Interviewer: What is the target, and where does the binder sit?

Designer: It is a bacterial carbonic anhydrase. The binder, a nanobody, covers a patch of helices, strands and loops that mixes hydrophobic, polar and charged side chains. All structures and binding outcomes here are predictions from modelled complexes, not measurements.

Interviewer: The target sequence is: MEKLYKGIHEFKESHFKKEEDFFKRLSEEQAPEVLFITCSDSRVDPNLVTQSKPGELFIVRNVGNIIPPYDSIKDKNNVAAAIEFAVLSLKIKDIIVCGHSNCGAMQAIFKDEKELNNMPHLRDWLKLALPVKKMIERYYPNAQGESRQRIVEEENILAQLQNIQTYPFVAQALEQGSLHLHGWYYDIGSGSMFAYNPEKDIFEEIRYGKNA

The starting nanobody is: DVQLVESGGGLVQPGGSLRLSCAASGFDSSFYILGWFRQAPGKEREFIGAIQWVLGIKYYAVSEKGRFTISRDNSKNTLYLQMNSLRPEDTAVYYCAAIPRRGLGSYKPENVDYWGQGTLVTVSS

Here is the predicted structure of the unmutated complex.
């Protein structure tokens, strides 16, 4: 805890004071244009990897960057509430579903259910990704090793992008052209961010200022 | 099991409009692209257009010239084809198709994993 106390002090005495006018304006309102949905994995920091400031990203995090299908929601759901608020109240223009390399959740969906019995809420949450497991087993039966893990992680991003389109207000905003979807894959080891290219059906490295 | 069920075909006058529906079930929609093909008498099946589920992007055959619009109901796995300014040359059996996403590069009939039964559209006076 002491390291966090020091960090809080240093933030106020350095970053905050350097940007005091910015934080004063920020105290009155927020106007993010992006809903950033990603994993709770401690190695993924949305503001750091995008070089964004407070107020720019509306961030949702969970185990496995999972979005429940709209019809599957029977009770209170944090992800659904955040999407509803972002789309209908904040009027965000872009939704990013960002998965990542070495994802523990995407490894866990291939474990026997019994191995998760000591974590019943996690076990039940990960059932939302069982369609991804079945799809991998059916269509990628020969995939092995690290390339298999990346396929699982990437295919999960695509499955979640489909799931968010089951939300009626998302589907409507997409049809009107006021909202766009993006699938991103963050490779922790290289620091590279990849964006899904639907025309080529691949994740391509995001590059800026280059034509190659 | 996979099912693709087309409906909405029939007889229509030249210059008229028609809306086809395809109800899809029993497959992993994140792996498949749903699309429309047609087959005129004595010809091969030809691609009309498709929607990629992941980002909702629409692909159209160049020959369609903007007369046809593909749409979907994301909550019901239903694909639609709105056809406007119909011509006698549009007379064909119209097929709903499920195309593997990983097979993209061409929208050829041999790349289709699942076909519907087809619905006949006749454009005649």
């Amino acid at each position: 805890m002491e390291k966090l106390y020091k960090g809080i002090h240093e933030f106020k005495e350095s970053h905050f004071k350097k940007e005091e006018d910015f934080f004063k304006r920020l105290s009155e309102e927020q106007a993010p244009e992006v809903l950033f949905i990603t994993c709770s994995d401690s190695r993924v920091d949305p503001n750091l990897v995008t070089q964004s400031k407070p107020g720019e990203l509306f961030i949702v995090r969970n185990v496995g960057n999972i979005i429940p299908p709209y019809d599957s929601i029977k009770d209170k759901n944090n992800v659904a509430a955040a999407i509803e608020f972002a789309v209908l109240s904040l009027k965000i223009k872009d939704i990013i579903v960002c998965g990542h390399s070495n994802c523990g959740a995407m490894q866990a969906i291939f474990k026997d259910e019994k191995e998760l019995n000591n974590m019943p809420h996690l076990r039940d949450w990960l059932k939302l990704a069982l369609p991804v497991k079945k799809m991998i087993e059916r269509y990628y039966p020969n995939a092995q090793g690290e390339s298999r893990q990346r396929i699982v992680e990437e295919e999960n991003i695509l499955a979640q992008l489909q799931n968010i389109q089951t939300y009626p207000f998302v589907a409507q905003a997409l049809e009107q052209g006021s909202l766009h979807l993006h699938g991103w894959y963050y490779d922790i080891g290289s620091g590279s961010m990849f964006a899904y290219n639907p025309e080529k059906d691949i994740f391509e490295e995001i590059r800026y200022g280059k034509n190659a | 099991d996979v099912q693709l069920v087309e409906s909405g075909g029939g007889l229509v006058q030249p210059g008229g409009s028609l809306r086809l529906s395809c109800a899809a079930s029993g497959f992993d929609s994140s792996f498949y692209i749903l699309g429309w093909f047609r087959q005129a008498p004595g010809k091969e099946r030809e691609f009309i257009g498709a929607i990629q589920w992941v980002l909702g992007i629409k692909y159209y055959a160049v020959s369609e010239k903007g007369r046809f619009t593909i749409s979907r109901d994301n909550s019901k796995n239903t694909l639609y084809l709105q056809m406007n300014s119909l011509r006698p040359e549009d007379t064909a059996v119209y097929y709903c198709a499920a195309i593997p996403r990983r097979g993209l590069g061409s929208y050829k009939p041999e790349n289709v994993d699942y076909w519907g039964q087809g619905t006949l559209v006749t454009v005649s006076s």

How do we follow the changes?

Designer: Numbering is sequential along each chain, with no antibody scheme. Every residue we mention from Pro131 upward is the target's, and lower numbers are the binder's. Each mutant is built on and compared with the baseline, the best design so far.

Interviewer: What happens with L55F+R101I?

Designer: Leu55 in CDR2 rests against the target's Leu181, Tyr196 and Pro198, while Arg101 in CDR3 forms salt bridges with Glu155 and Asp201. The mutant ranks far lower and has no reliable pose. Isoleucine cannot pair with those carboxylates, a plausible cause, though the replacements are not separated.

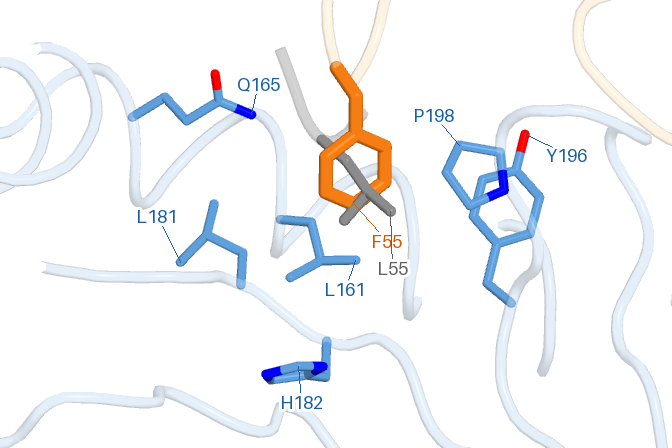
L55F, with the old side chain gray, the new one orange, and target residues including Leu181, Tyr196 and Pro198 blue. The close-ups each come from a single predicted structure, whose polar contacts are dashed; a bond that most other predictions lack is treated as absent in the text.

Interviewer: And V54L+R102Y?

Designer: Val54 in CDR2 touches Leu158, Leu161 and Tyr196, and its backbone hydrogen-bonds to Gln165. Arg102 in CDR3 bonds to Tyr140 and pairs with Glu155 and Asp201. Predicted affinity decreases, and the placement becomes uncertain. Either extra bulk or lost charge could be responsible.

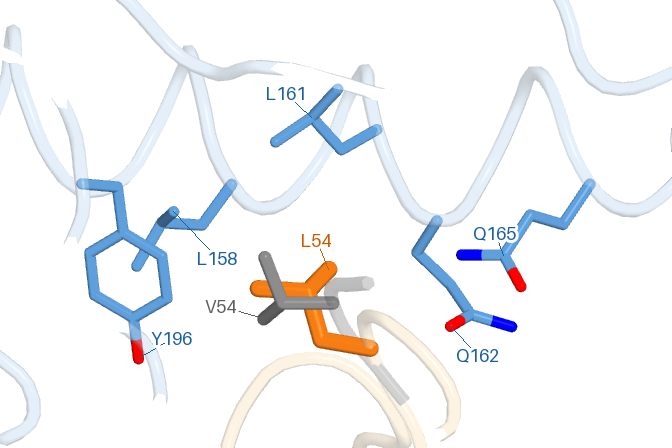
V54L beside target Leu158, Leu161 and Gln165.

Interviewer: What about Q52H+L55F?

Designer: Gln52 in CDR2 hydrogen-bonds to Tyr196 and touches Pro198, sharing both with Leu55. The modelled interface improves, making this the baseline. His52 keeps glutamine's contacts, and Phe55 lies against the same residues, whose rings may suit aromatic partners. Since Phe55 is acceptable here, suspicion for the first mutant falls on R101I.

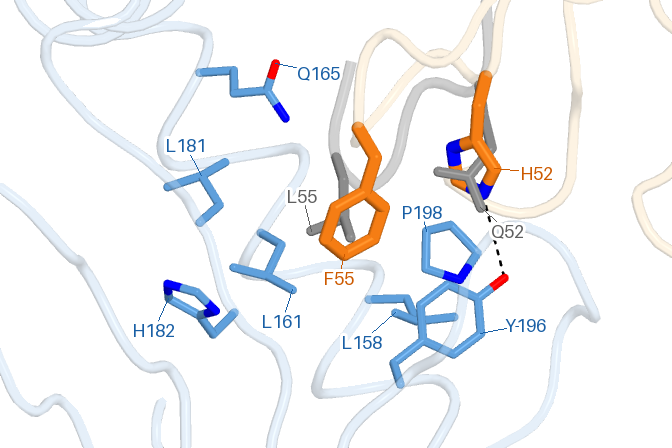
Q52H+L55F near target Leu181, Tyr196 and Pro198.

Interviewer: How does S29D fare?

Designer: Ser29 in CDR1 only grazes Gln162. This replacement is disfavored by the calculation. Asp29 meets Met135, probably a poor neighbor for a charge, and the binder's Leu104 loses contact with Glu199 and Lys200.

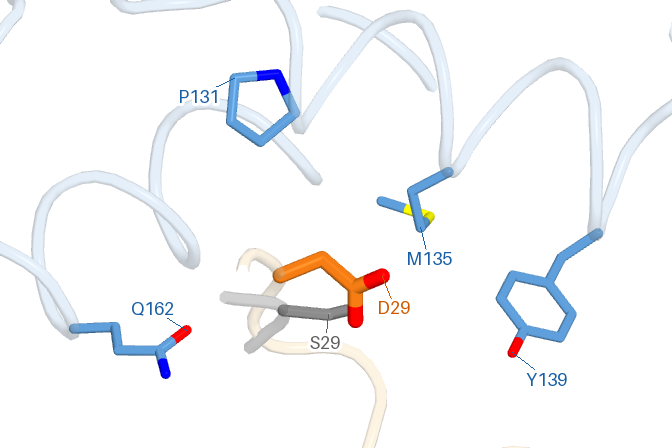
S29D with target Met135 and Gln162.

Interviewer: What does D113F do?

Designer: Asp113 in CDR3 has marginal contact with Tyr139. Predicted affinity decreases sharply, and no dependable pose emerges. So faint a contact does not explain the loss, though aspartate might support the loop's shape.

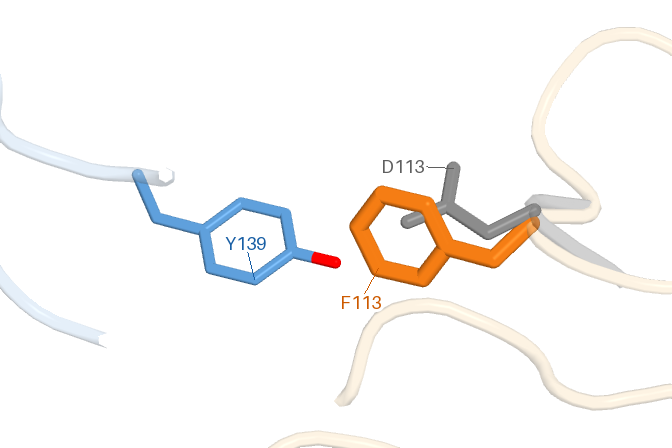
D113F laid onto the earlier design's pose beside target Tyr139.

Interviewer: And S29P+F31N?

Designer: Ser29 brushes Gln162, while Phe31, also in CDR1, nestles against Met135, Tyr139 and Tyr140. The mutant ranks much lower and cannot be placed with confidence. Proline may distort the loop, and asparagine gives up a broad hydrophobic surface; either could matter.

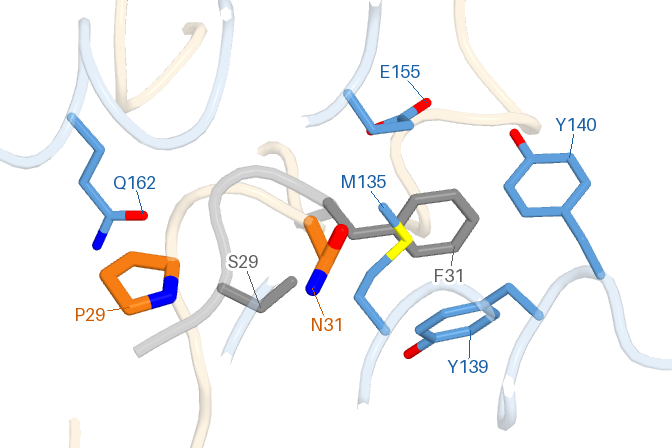
S29P+F31N near target Met135, Tyr139, Tyr140 and Gln162.

Interviewer: What comes of D28T+I57N?

Designer: Asp28 in CDR1 scarcely reaches Pro131, and Ile57 in CDR2 leans on Pro198. The pair ranks higher and is carried forward. Thr28 settles against Pro131, while Asn57 keeps Pro198 and adds a hydrogen bond to Glu199. The binder's Phe31 also trades the target tyrosines for Val132 and Glu155. Closer packing and a donor for the acidic loop may both help.

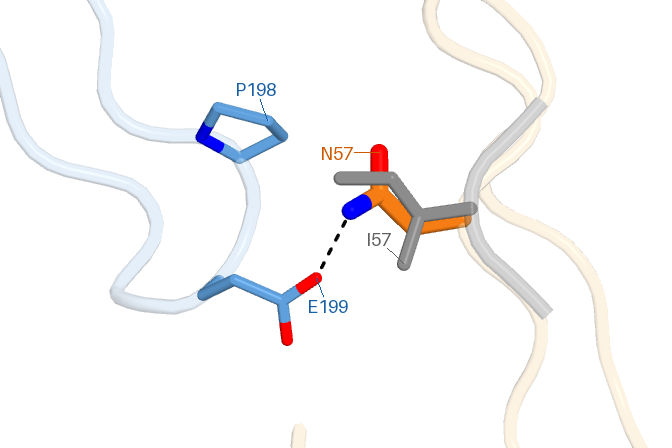
I57N beside target Pro198 and Glu199.

Interviewer: How about S29G+R101W?

Designer: Ser29 now hydrogen-bonds to Gln162, and Arg101 still pairs with Glu155 and Asp201. The calculation strongly disfavors this mutant, leaving its pose unresolved. Tryptophan cannot supply the salt bridges, and glycine may loosen CDR1 as well.

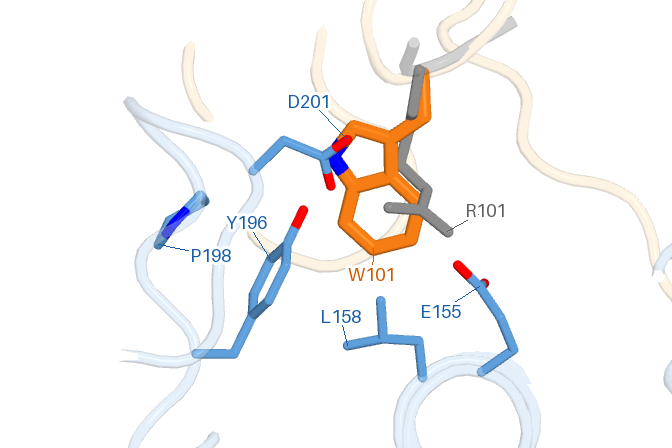
R101W laid onto the earlier design's pose near target Glu155 and Asp201.

Interviewer: What happens with S30I+V54L?

Designer: Ser30 in CDR1 touches Leu158; Val54 touches Leu161 and bonds through its backbone to Gln165. The modelled interface deteriorates greatly. Ile30 reaches Met135, Ala159 and Gln162, and Leu54 keeps valine's contacts. However, Phe31 leaves Val132 and Glu155 for Tyr139, against which Tyr32 stops packing. The added bulk may displace neighbors, so new contacts need not mean a better fit.

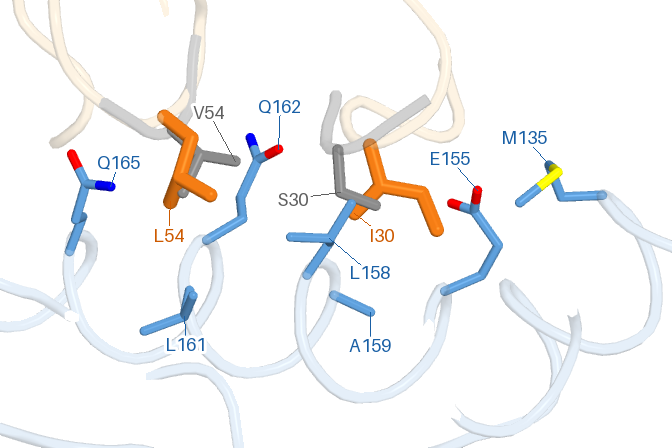
S30I+V54L with target Met135, Ala159, Leu161, Gln162 and Gln165.

Interviewer: And F31I+Y59V?

Designer: Phe31 lies against Val132, Met135 and Glu155, while Tyr59 in CDR2 hydrogen-bonds to the backbone of Pro198. This ranks far below the baseline. Ile31 touches Met135 and Tyr139, Val59 makes no lasting contact, and the bond from Asn57 to Glu199 disappears. Shortening the aromatic side chains may unsettle both loops.

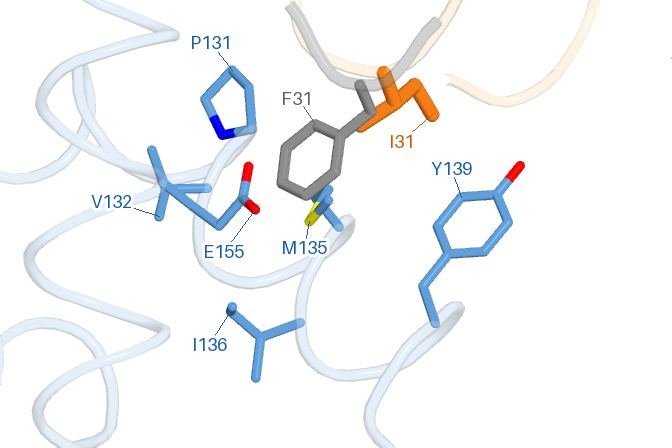
F31I among target Val132, Met135, Tyr139 and Glu155.

Interviewer: What does S29L do?

Designer: Ser29 offers Gln162 a hydrogen bond. Predicted affinity increases with leucine, which joins the baseline. Leu29 bonds to Gln162 through its backbone, and Ser30 gains both a backbone bond and packing there. The benefit probably comes from how the loop sits, rather than from a new hydrophobic contact by leucine.

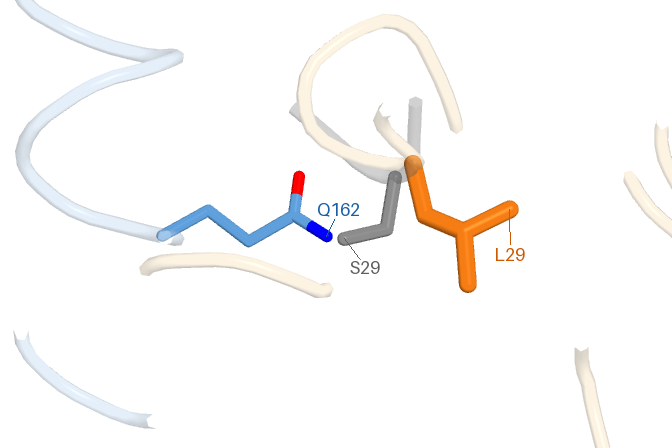
S29L beside target Gln162.

Interviewer: How does F31L+V54Y fare?

Designer: Phe31 now contacts Met135, Ile136 and Glu155, with Val54 still at Leu161 and Gln165. The mutant is heavily disfavored by the calculation, which finds no trustworthy pose. Leucine may underfill the ring's space, or tyrosine may crowd the target helix.

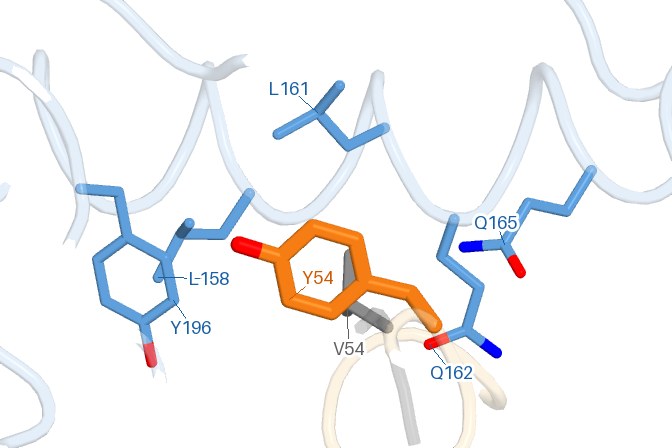
V54Y near target Leu158, Leu161 and Gln165.

Interviewer: And F31W+V54S at the same positions?

Designer: Starting from those same contacts, predicted affinity decreases. Trp31 keeps Met135 and Glu155 but exchanges Ile136 for Tyr139 and Tyr140. Ser54 retains the backbone bond to Gln165 and loses Leu161. A larger ring may shift CDR1, while serine likely offers too little hydrophobic surface.

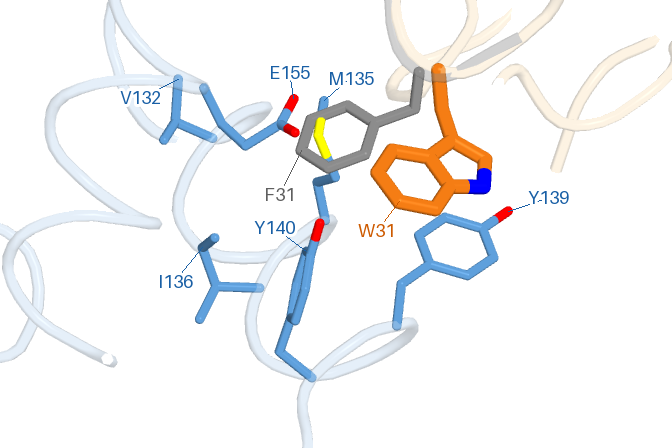
F31W among target Met135, Ile136, Tyr139, Tyr140 and Glu155.

Interviewer: What about Y32F+G103Y?

Designer: Tyr32 in CDR1 both touches and hydrogen-bonds to Tyr139, whereas Gly103 in CDR3 has no persistent target contact. The pair is favored by the calculation and becomes the baseline. Phe32 still rests on Tyr139, suggesting that the hydroxyl is dispensable. Tyr103 finds no steady partner but could act through loop shape, so the credit stays open.

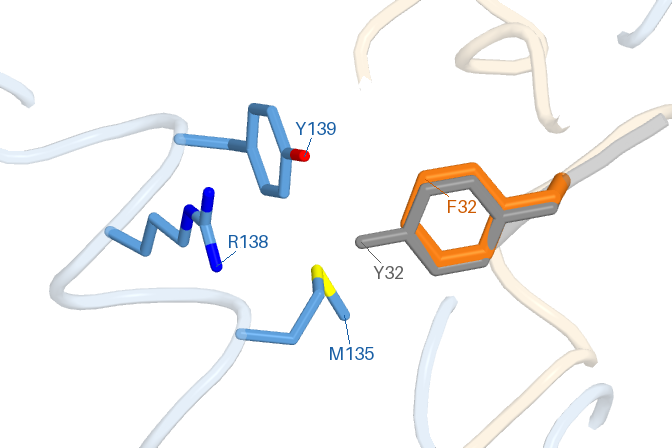
Y32F with target Met135, Arg138 and Tyr139.

Interviewer: What comes of L29T+P100V?

Designer: The backbone of Leu29 bonds to Gln162, and Pro100 in CDR3 sits against Tyr139. Predicted affinity decreases steeply, with no reliable placement. Losing proline's rigidity may disturb CDR3, or threonine may reshape CDR1.

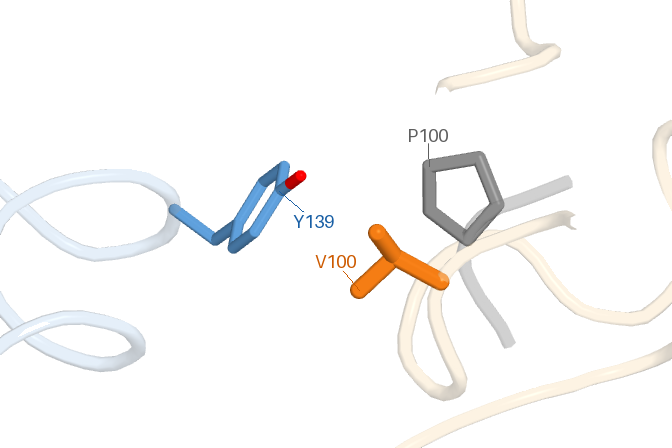
P100V beside target Tyr139.

Interviewer: And L34M+S106N?

Designer: Neither Leu34 in CDR1 nor Ser106 in CDR3 consistently touches the target. The mutant ranks higher, and both replacements are kept. Met34 and Asn106 make no stable target contact either, so the contacts leave this gain unexplained.

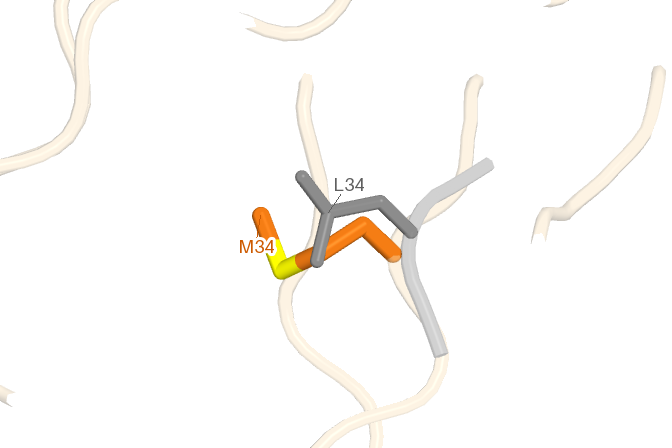
L34M, with no target residue close enough to be drawn.

Interviewer: How about Y59H+R101K?

Designer: Tyr59 now just skims Pro198 and Glu199, while Arg101 bridges Glu155 and Asp201. The modelled interface deteriorates. Lys101 preserves the salt bridges, His59 has no steady contact, and Thr28 loses a hydrogen bond to Gln162. Arginine's broad, flat charged group may fit better than lysine's amine, but the histidine could equally be responsible.

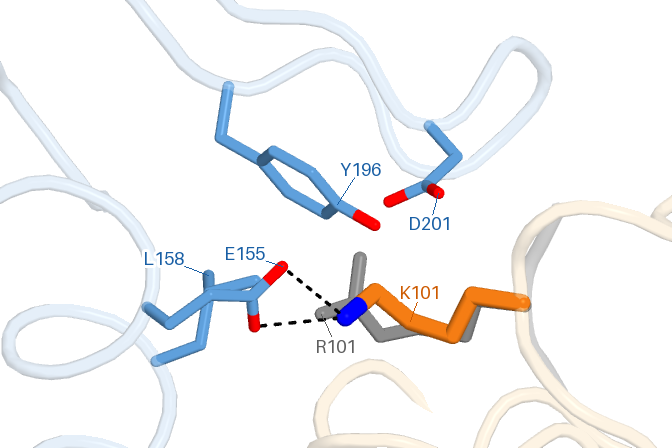
R101K near target Glu155 and Asp201.

Interviewer: What does T28M do?

Designer: Thr28 touches Pro131 and Met135 and hydrogen-bonds to Gln162. The mutant ranks about the same, so threonine stays. Met28 keeps Pro131 and reaches Ala159, perhaps offsetting the contacts it gives up.

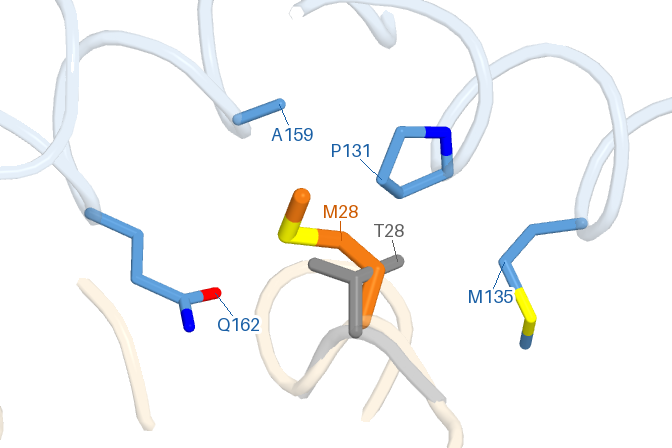
T28M with target Pro131, Met135, Ala159 and Gln162.

Interviewer: Which design is best overall?

Designer: The one carrying D28T+S29L+Y32F+L34M+Q52H+L55F+I57N+G103Y+S106N. It ranks far above the start, and its interface is predicted with confidence.

Its sequence is: DVQLVESGGGLVQPGGSLRLSCAASGFTLSFFIMGWFRQAPGKEREFIGAIHWVFGNKYYAVSEKGRFTISRDNSKNTLYLQMNSLRPEDTAVYYCAAIPRRYLGNYKPENVDYWGQGTLVTVSS

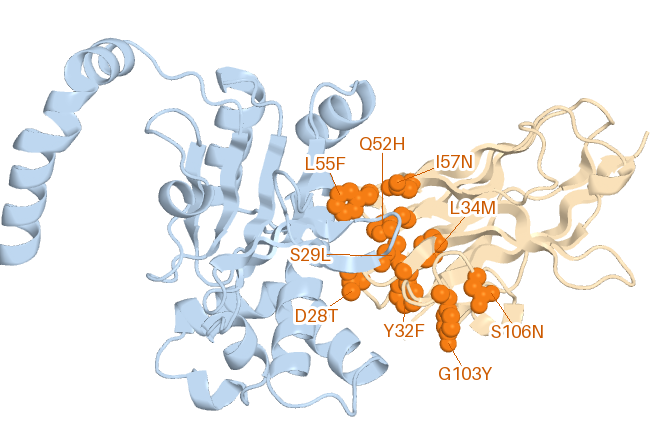
The final complex, with the target pale blue, the binder pale orange, and side chains that differ from the start as orange spheres.

Interviewer: So what does this target want from a binder?

Designer: The predictions favor hydrophobic packing bordered by well-placed polar groups. In CDR1, Phe31 and Phe32 together cover Met135, Ile136 and Tyr139, while Thr28 and the backbone of Ser30 bond to Gln162. Leucine is favored at position 29, probably for loop shape, and position 28 also tolerates methionine.

In CDR2, they favor a compact Val54 against Leu161, rings at positions 52 and 55 against Tyr196 and Pro198, and a polar Asn57 beside Glu199. The framework's Arg72 and Asn74 add bonds to Gln165. In CDR3, Arg101 meets the acidic Glu155 and Asp201, Pro100 and Asp113 engage Tyr139, and Tyr114 bonds to Arg138.

The clearest replacements to avoid are aspartate at position 29 and phenylalanine at 113, each disfavored alone. Every mutant that replaces Phe31, Val54, Pro100 or Arg101 also ranks lower, so the predictions favor keeping them, although each of those results includes a second replacement.